The target was an ArsR family transcriptional regulator from Halobacteria.

Target sequence: MRKSADWMTIWDDRILEIMSAEGPTSPTPLSKHEYVDIGKSGVSKRLNRMKDHGLVQELGNGVYSITPAGESYLEGELDAKSIEEGSEAENGDENAHV

Starting nanobody, numbered sequentially: EVQLVESGGGVVQPGGSLRLSCAASGFTVSTYWMYWYRQAAGIERELIASINTYGLIFYVDSVKGRFTISRDNSENTMYLQMNSLRAEDTGLYYCAAQDVSLMYSRGDGYWGQGTLVTVSS

Modelled complex:
């Protein structure tokens, strides 16, 4: 059973499901998908909200993918209410990794 | 430690083919999400292809039907077969890998140093 947060809508779950099954995508094809009944700007808002909570990531050139956290959410193994906005790594390049 | 080394770049005529390799160490290629990016002179890296741990493959529209991503666990290597090459495919090609156990990873992770592909008429 998925553990959604108050900020989430049904469209978030459907977008995550599409990305998990079909791979990375962008707002335009998502807005035309048969399981998505919101327009391109609505899709963009959902993707950005999910990105801020770590469930999706931008890969560049307007392409988004589900993250490992997003996959865990779909499997019912992650509580979306436990994810803090801004916990995402912004730099990922320095010497203090591994 | 994780390392990625690209090879197979070179100079080729339009319409030609090249096969790029991304040799990995420090992890098994099937256990990470893996990507090919390219960067033309100008600046911005662009995603061109990805393969996840389940084998789900994505291509951007500009290479779909011409490029094929694959991996070979026995060689611990990811490949990019590039066919029907065009001048616009010229650039420095990078492989990247993302550890799926890092819940807040954003496609950042480990990067190779790149291999140059030049498509010239």
């Amino acid at each position: 059973m998925r553990k959604s947060a108050d900020w989430m809508t049904i469209w978030d779950d459907r977008i995550l499901e599409i990305m998990s099954a079909e791979g990375p995508t962008s707002p335009t094809p998502l807005s035309k998908h048969e399981y998505v009944d919101i327009g391109k700007s609505g899709v963009s808002k959902r993707l950005n909200r999910m990105k801020d909570h770590g469930l999706v990531q931008e890969l560049g050139n307007g392409v988004y993918s589900i993250t490992p956290a997003g996959e865990s959410y779909l499997e019912g193994e992650l509580d979306a209410k436990s994810i803090e906005e801004g916990s995402e790594a912004e730099n990922g390049d320095e010497n203090a990794h591994v | 430690e994780v390392q990625l080394v690209e090879s197979g770049g070179g100079v080729v005529q339009p319409g030609g083919s090249l096969r790029l390799s991304c040799a990995a160490s420090g992890f098994t290629v099937s256990t990470y999400w893996m990507y090919w990016y390219r960067q033309a002179a100008g600046i911005e890296r662009e995603l061109i292809a990805s393969i996840n741990t389940y084998g789900l493959i994505f291509y951007v529209d500009s290479v779909k039907g011409r490029f094929t991503i694959s991996r070979d666990n026995s060689e611990n290597t990811m490949y990019l077969q590039m066919n029907s090459l065009r001048a616009e495919d010229t650039g420095l090609y990078y492989c990247a890998a993302q550890d799926v156990s890092l819940m807040y990873s954003r496609g950042d992770g480990y990067w190779g140093q790149g291999t140059l592909v030049t498509v010239s008429s």

All structures and binding effects here were computed rather than measured, and may be mistaken.

## Variant 1

The binder's replacements were Ser50 to Asn in CDR2 and Tyr110 to Trp in CDR3. Ser50 had grazed target Pro24, while Tyr110 had no steady contact. The pair was expected to hurt. No reliable pose emerged, and the sparse original contacts did not explain why.

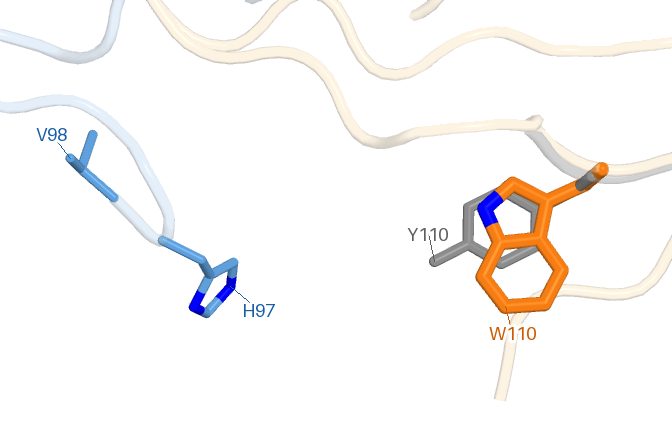
Tyr110 to Trp with target His97 and Val98, showing the old side chain in gray, the new in orange and the target in blue. Dashes in these pictures mark polar contacts in a single prediction; the text goes by what most predictions agree on, which may be fewer bonds.

## Variant 2

In CDR2, Leu56 to Gly was paired with Phe58 to Asp. Leu56 had rested against target Glu22 and Gly23, and Phe58 against Pro24 and Val63. This was expected to hurt badly. The binder could not be placed with confidence, perhaps because two neighboring hydrophobic contacts were removed together.

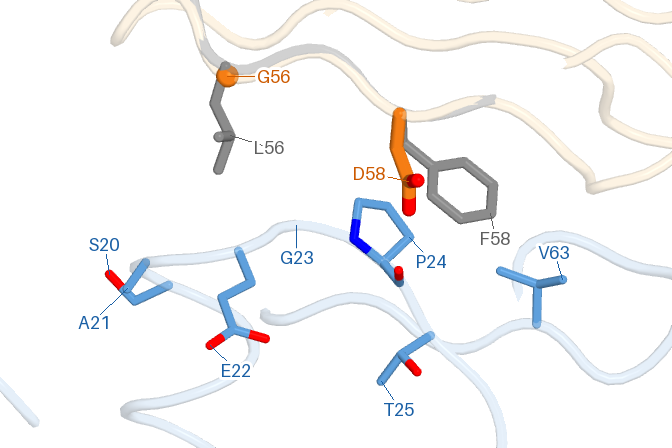
Leu56 to Gly and Phe58 to Asp, overlaid on the earlier pose, with target Glu22, Gly23, Pro24 and Val63.

## Variant 3

Trp33 to Asn in CDR1 accompanied Tyr104 to Arg in CDR3. Trp33 had covered target Ile66, Thr67, Pro68 and Glu71, whereas Tyr104 only brushed Ile83 and Ser87 through Ala89. The replacements were expected to hurt severely, and the pose was uncertain. Small, polar Asn probably could not replace the broad indole surface, though neither change was isolated.

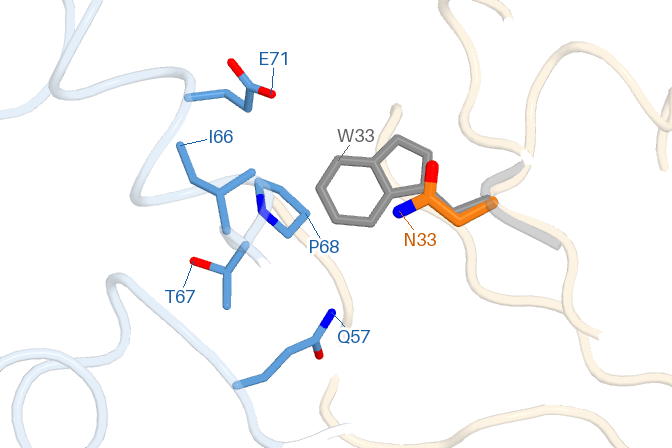
Trp33 to Asn, overlaid on the earlier pose, with target Ile66, Thr67, Pro68 and Glu71.

## Variant 4

CDR3 received Arg106 to Lys and Tyr110 to Trp. Arg106 had formed a salt bridge with target Glu90, and Tyr110 had no stable partner. Although charge was preserved, the combination was expected to hurt. No dependable pose resulted, and Trp110, shared with variant 1, may have contributed.

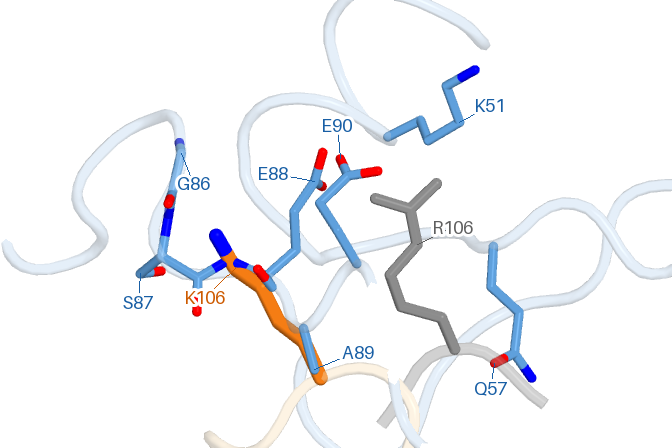
Arg106 to Lys, overlaid on the earlier pose, with target Lys51, Glu88 and Glu90.

## Variant 5

Trp33 to Phe changed the ring lying across target Ile66 through Pro68 and Glu71, and Arg106 to Ser changed the partner of target Glu90. Together they were expected to hurt greatly. The pose was unresolved; a smaller ring, the lost charge or both could have been responsible.

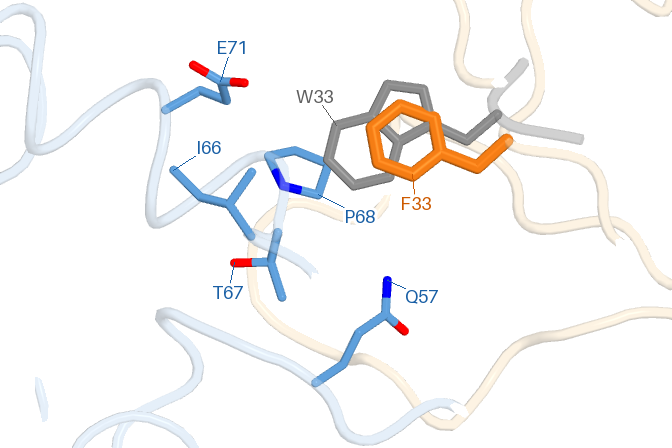
Trp33 to Phe with target Ile66, Thr67, Pro68 and Glu71.

## Variant 6

This variant combined Leu56 to Ile with Met103 to Leu in CDR3. Leu56 had contacted target Glu22 and Gly23, and Met103 had leaned on Ala69 and Leu78. The pair was expected to help greatly and entered the working design.

In a shifted pose, Ile56 skimmed target Ser20 through Gly23. Leu103 lay against target Pro68 and Ala69 and made a backbone-to-backbone hydrogen bond with Ala69. The shorter side chain may have let the main chains meet, but Ile56 could also have mattered.

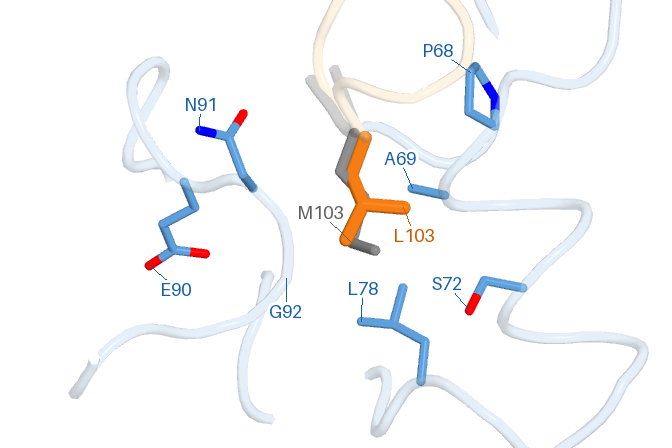
Met103 to Leu with target Pro68, Ala69 and Leu78.

## Variant 7

Trp33 to Ser came with Tyr104 to Asn. In the working design, Trp33 still covered the patch around target Pro68, and Tyr104 touched Ala89. These changes were expected to hurt badly. Neither new residue held a contact, and the binder moved, losing Tyr35's hydrogen bond to target Gln57 and Leu103's packing against Ala69. The rings may have helped position their neighbors.

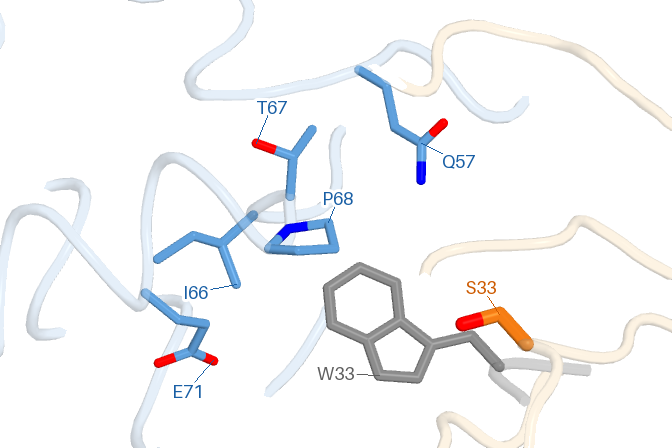
Trp33 to Ser with target Gln57, Ile66, Pro68 and Glu71.

## Variant 8

The replacements were Tyr35 to Gln in CDR1 and Gly107 to His in CDR3. Tyr35 and the Gly107 backbone had both hydrogen-bonded to target Gln57, with Tyr35 also against Leu59. The variant was expected to hurt severely and gave no trustworthy pose. Losing tyrosine's combined packing and bonding was a plausible cause, though His107 may have added to it.

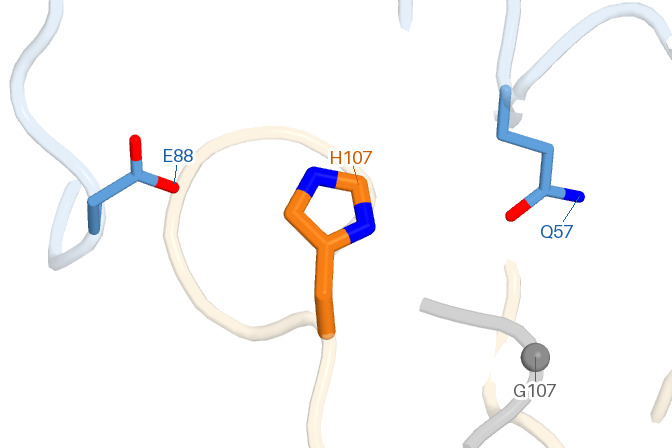
Gly107 to His, overlaid on the earlier pose, with target Gln57 and Glu88.

## Variant 9

Ile56 to Asn and Ser105 to Leu altered two light contacts, with target Ser20 through Gly23 and with Gln57 and Pro68, respectively. This was expected to hurt greatly. Asn56 skimmed the same stretch and Leu105 grazed target Glu88, but the pose changed and Leu103 lost both its bond and its packing with Ala69. The damage therefore seemed indirect.

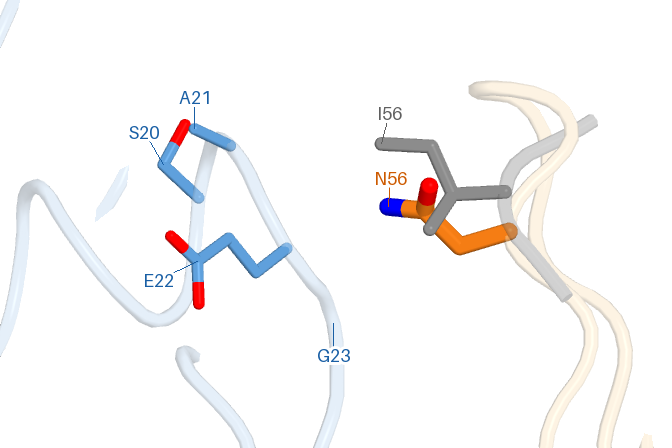
Ile56 to Asn with target Ser20 through Gly23.

## Variant 10

Trp33 to Asn was combined with Ile56 to Thr. Trp33 had spanned the target's Pro68 patch, and Ile56 had brushed Ser20 through Gly23. Relative to the working design, this was expected to hurt. Asn33 found no steady partner, while Thr56 grazed target Glu22 and Gly23. The binder shifted, separating Tyr35 from target Gln57 and Val100 from Pro68, which again suggested that Trp33 steadied nearby contacts.

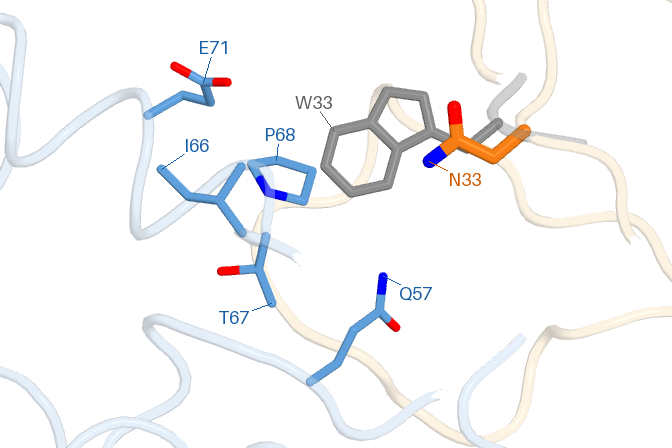
Trp33 to Asn with target Gln57, Ile66, Pro68 and Glu71.

## Variant 11

Tyr54 to Lys in CDR2 joined Gly107 to Leu. Tyr54 had lacked a stable contact, and the Gly107 backbone had bonded to target Gln57. The replacements were expected to help, and both were carried forward.

Lys54 hydrogen-bonded to the side chain and backbone of target Ser20 and formed a salt bridge with Glu71, while Leu107 settled against Leu59. A long, charged side chain reaching polar partners, plus added hydrophobic packing, probably outweighed the shifted pose's loss of framework Leu47's backbone bond to target Asn61.

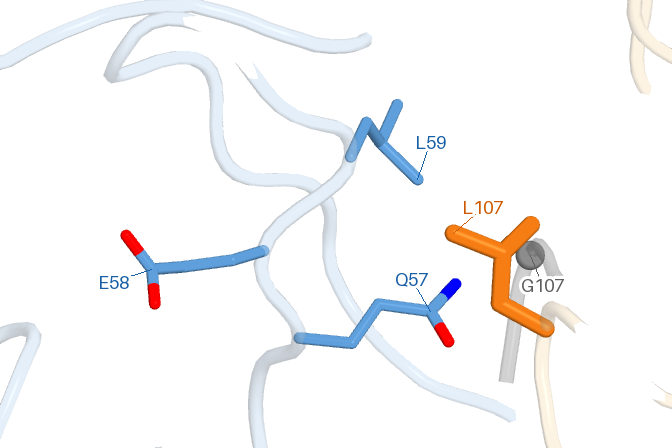
Gly107 to Leu with target Gln57, Glu58 and Leu59.

## Variant 12

CDR3 took Gln98 to Glu and Tyr104 to Gly. Gln98 had hydrogen-bonded to target Gln57, and Tyr104 had rested on Ala89. The pair was expected to hurt badly. Glu98 kept the bond, but Gly104 held no contact, and the binder moved, losing Lys54's bond to the target Ser20 backbone and Leu107's packing against Leu59. Glycine may have loosened the loop, or the new negative charge may have suited this acidic target poorly.

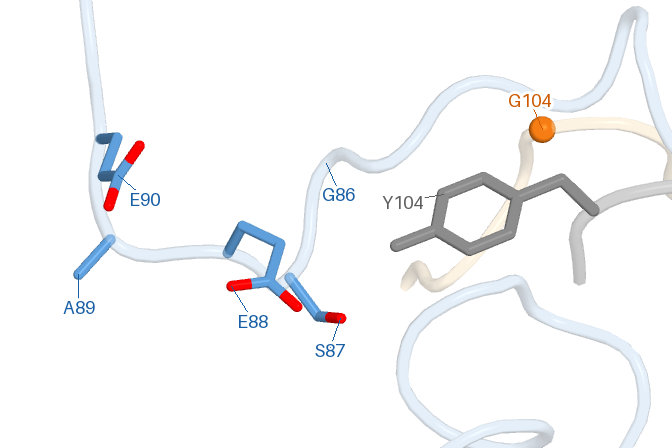
Tyr104 to Gly with target Gly86 through Glu90.

## Variant 13

Tyr104 to Arg and Leu107 to Gly replaced side chains lying against target Ala89 and Leu59, respectively. They were expected to hurt. Arg104 gained a salt bridge with target Glu88, while Gly107 had no lasting contact. The new charge pair apparently did not make up for the lost packing.

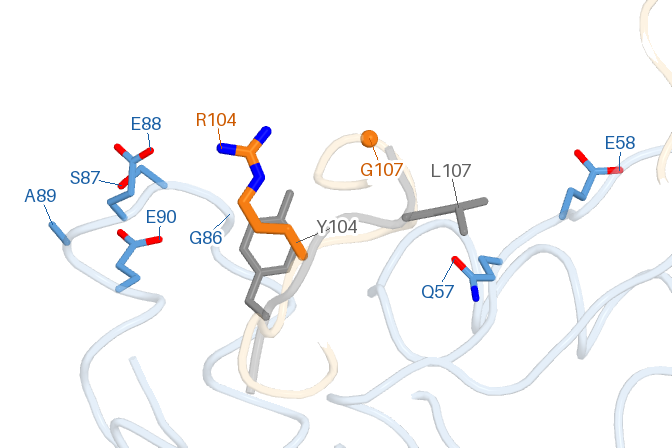
Tyr104 to Arg and Leu107 to Gly with target Gln57, Glu88 and Ala89.

## Variant 14

Leu103 to Ile was paired with Asp108 to Pro in CDR3. Leu103 had packed against and backbone-bonded to target Ala69, while Asp108 had no steady partner. Expected to help, this variant became the working design.

Ile103 retained only the backbone bond, and Pro108 made no stable contact. In the altered pose, Leu107 left target Leu59, but Tyr104 reached Leu78, and Arg106 met target Gly54 and bonded to the Lys51 backbone. Branched Ile and rigid Pro may have reshaped the loop, and removing an acidic residue could have eased repulsion.

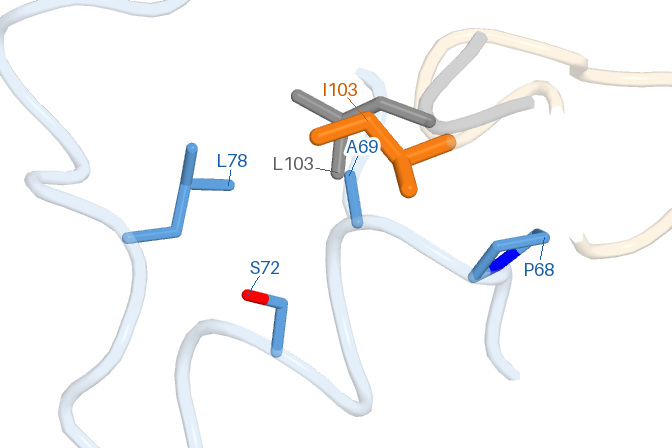
Leu103 to Ile with target Pro68, Ala69, Ser72 and Leu78.

## Variant 15

Phe58 to Tyr accompanied Ile103 to Leu. Phe58 had sat against target Pro24 and Val63, and Ile103 had backbone-bonded to Ala69. The combination was expected to hurt. Those contacts survived and Leu103 added packing against target Ala69, but Tyr104 lost Leu78. That loss, or a hydroxyl at a nonpolar patch, might have been the cost.

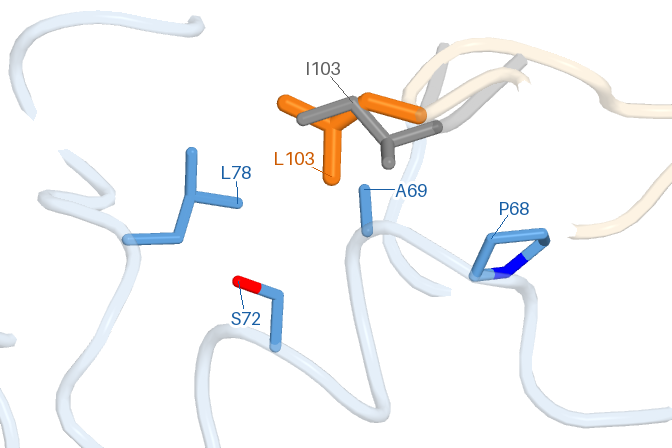
Ile103 to Leu with target Pro68, Ala69, Ser72 and Leu78.

## Variant 16

Tyr35 to Asp came with Ser105 to Glu. Tyr35 had engaged target Gln57 and Leu59, while Ser105 lightly touched Gln57, Thr67 and Pro68. These replacements were expected to hurt severely. No reliable pose was found, possibly because a ring was lost and two negative charges were brought toward an acidic target.

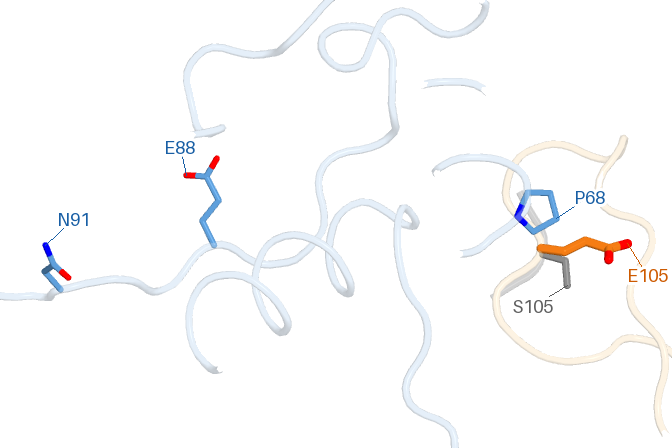
Ser105 to Glu with target Pro68, Glu88 and Asn91.

## Overall result

Variant 14 ranked best and was predicted to bind far better than the start. It carried Tyr54 to Lys, Leu56 to Ile, Met103 to Ile, Gly107 to Leu and Asp108 to Pro.

Final sequence: EVQLVESGGGVVQPGGSLRLSCAASGFTVSTYWMYWYRQAAGIERELIASINTKGIIFYVDSVKGRFTISRDNSENTMYLQMNSLRAEDTGLYYCAAQDVSLIYSRLPGYWGQGTLVTVSS

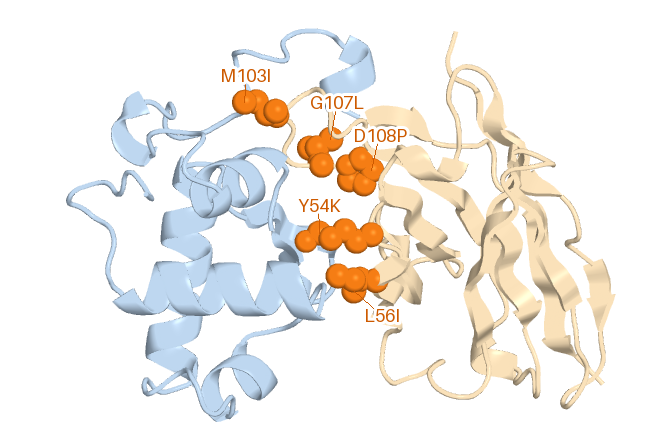
The final complex, with the target pale blue, the binder pale orange and side chains differing from the start as orange spheres.

The predictions favored an aromatic core: binder Trp33 over the target's Pro68 patch, Tyr35 at Gln57 and Leu59, and Phe58 against Pro24 and Val63. Framework Tyr37 and Leu47, never varied, also covered target Leu59, while Gln98 and the Leu107 backbone bonded to Gln57.

Around that core, they favored positively charged Lys54 reaching target Ser20 and Glu71, and hydrophobic Ile56 against Ala21. The preferred CDR3 contained Pro108 and placed the Ile103 backbone at target Ala69, aromatic Tyr104 on Leu78, and Arg106 at the Lys51 and Asp52 backbones.

Because replacements came in pairs, individual contributions remained uncertain. The predictions weighed against shrinking the rings at binder positions 33, 35, 58 and 104, adding acidic residues at the interface, and disturbing the backbone bond to target Ala69.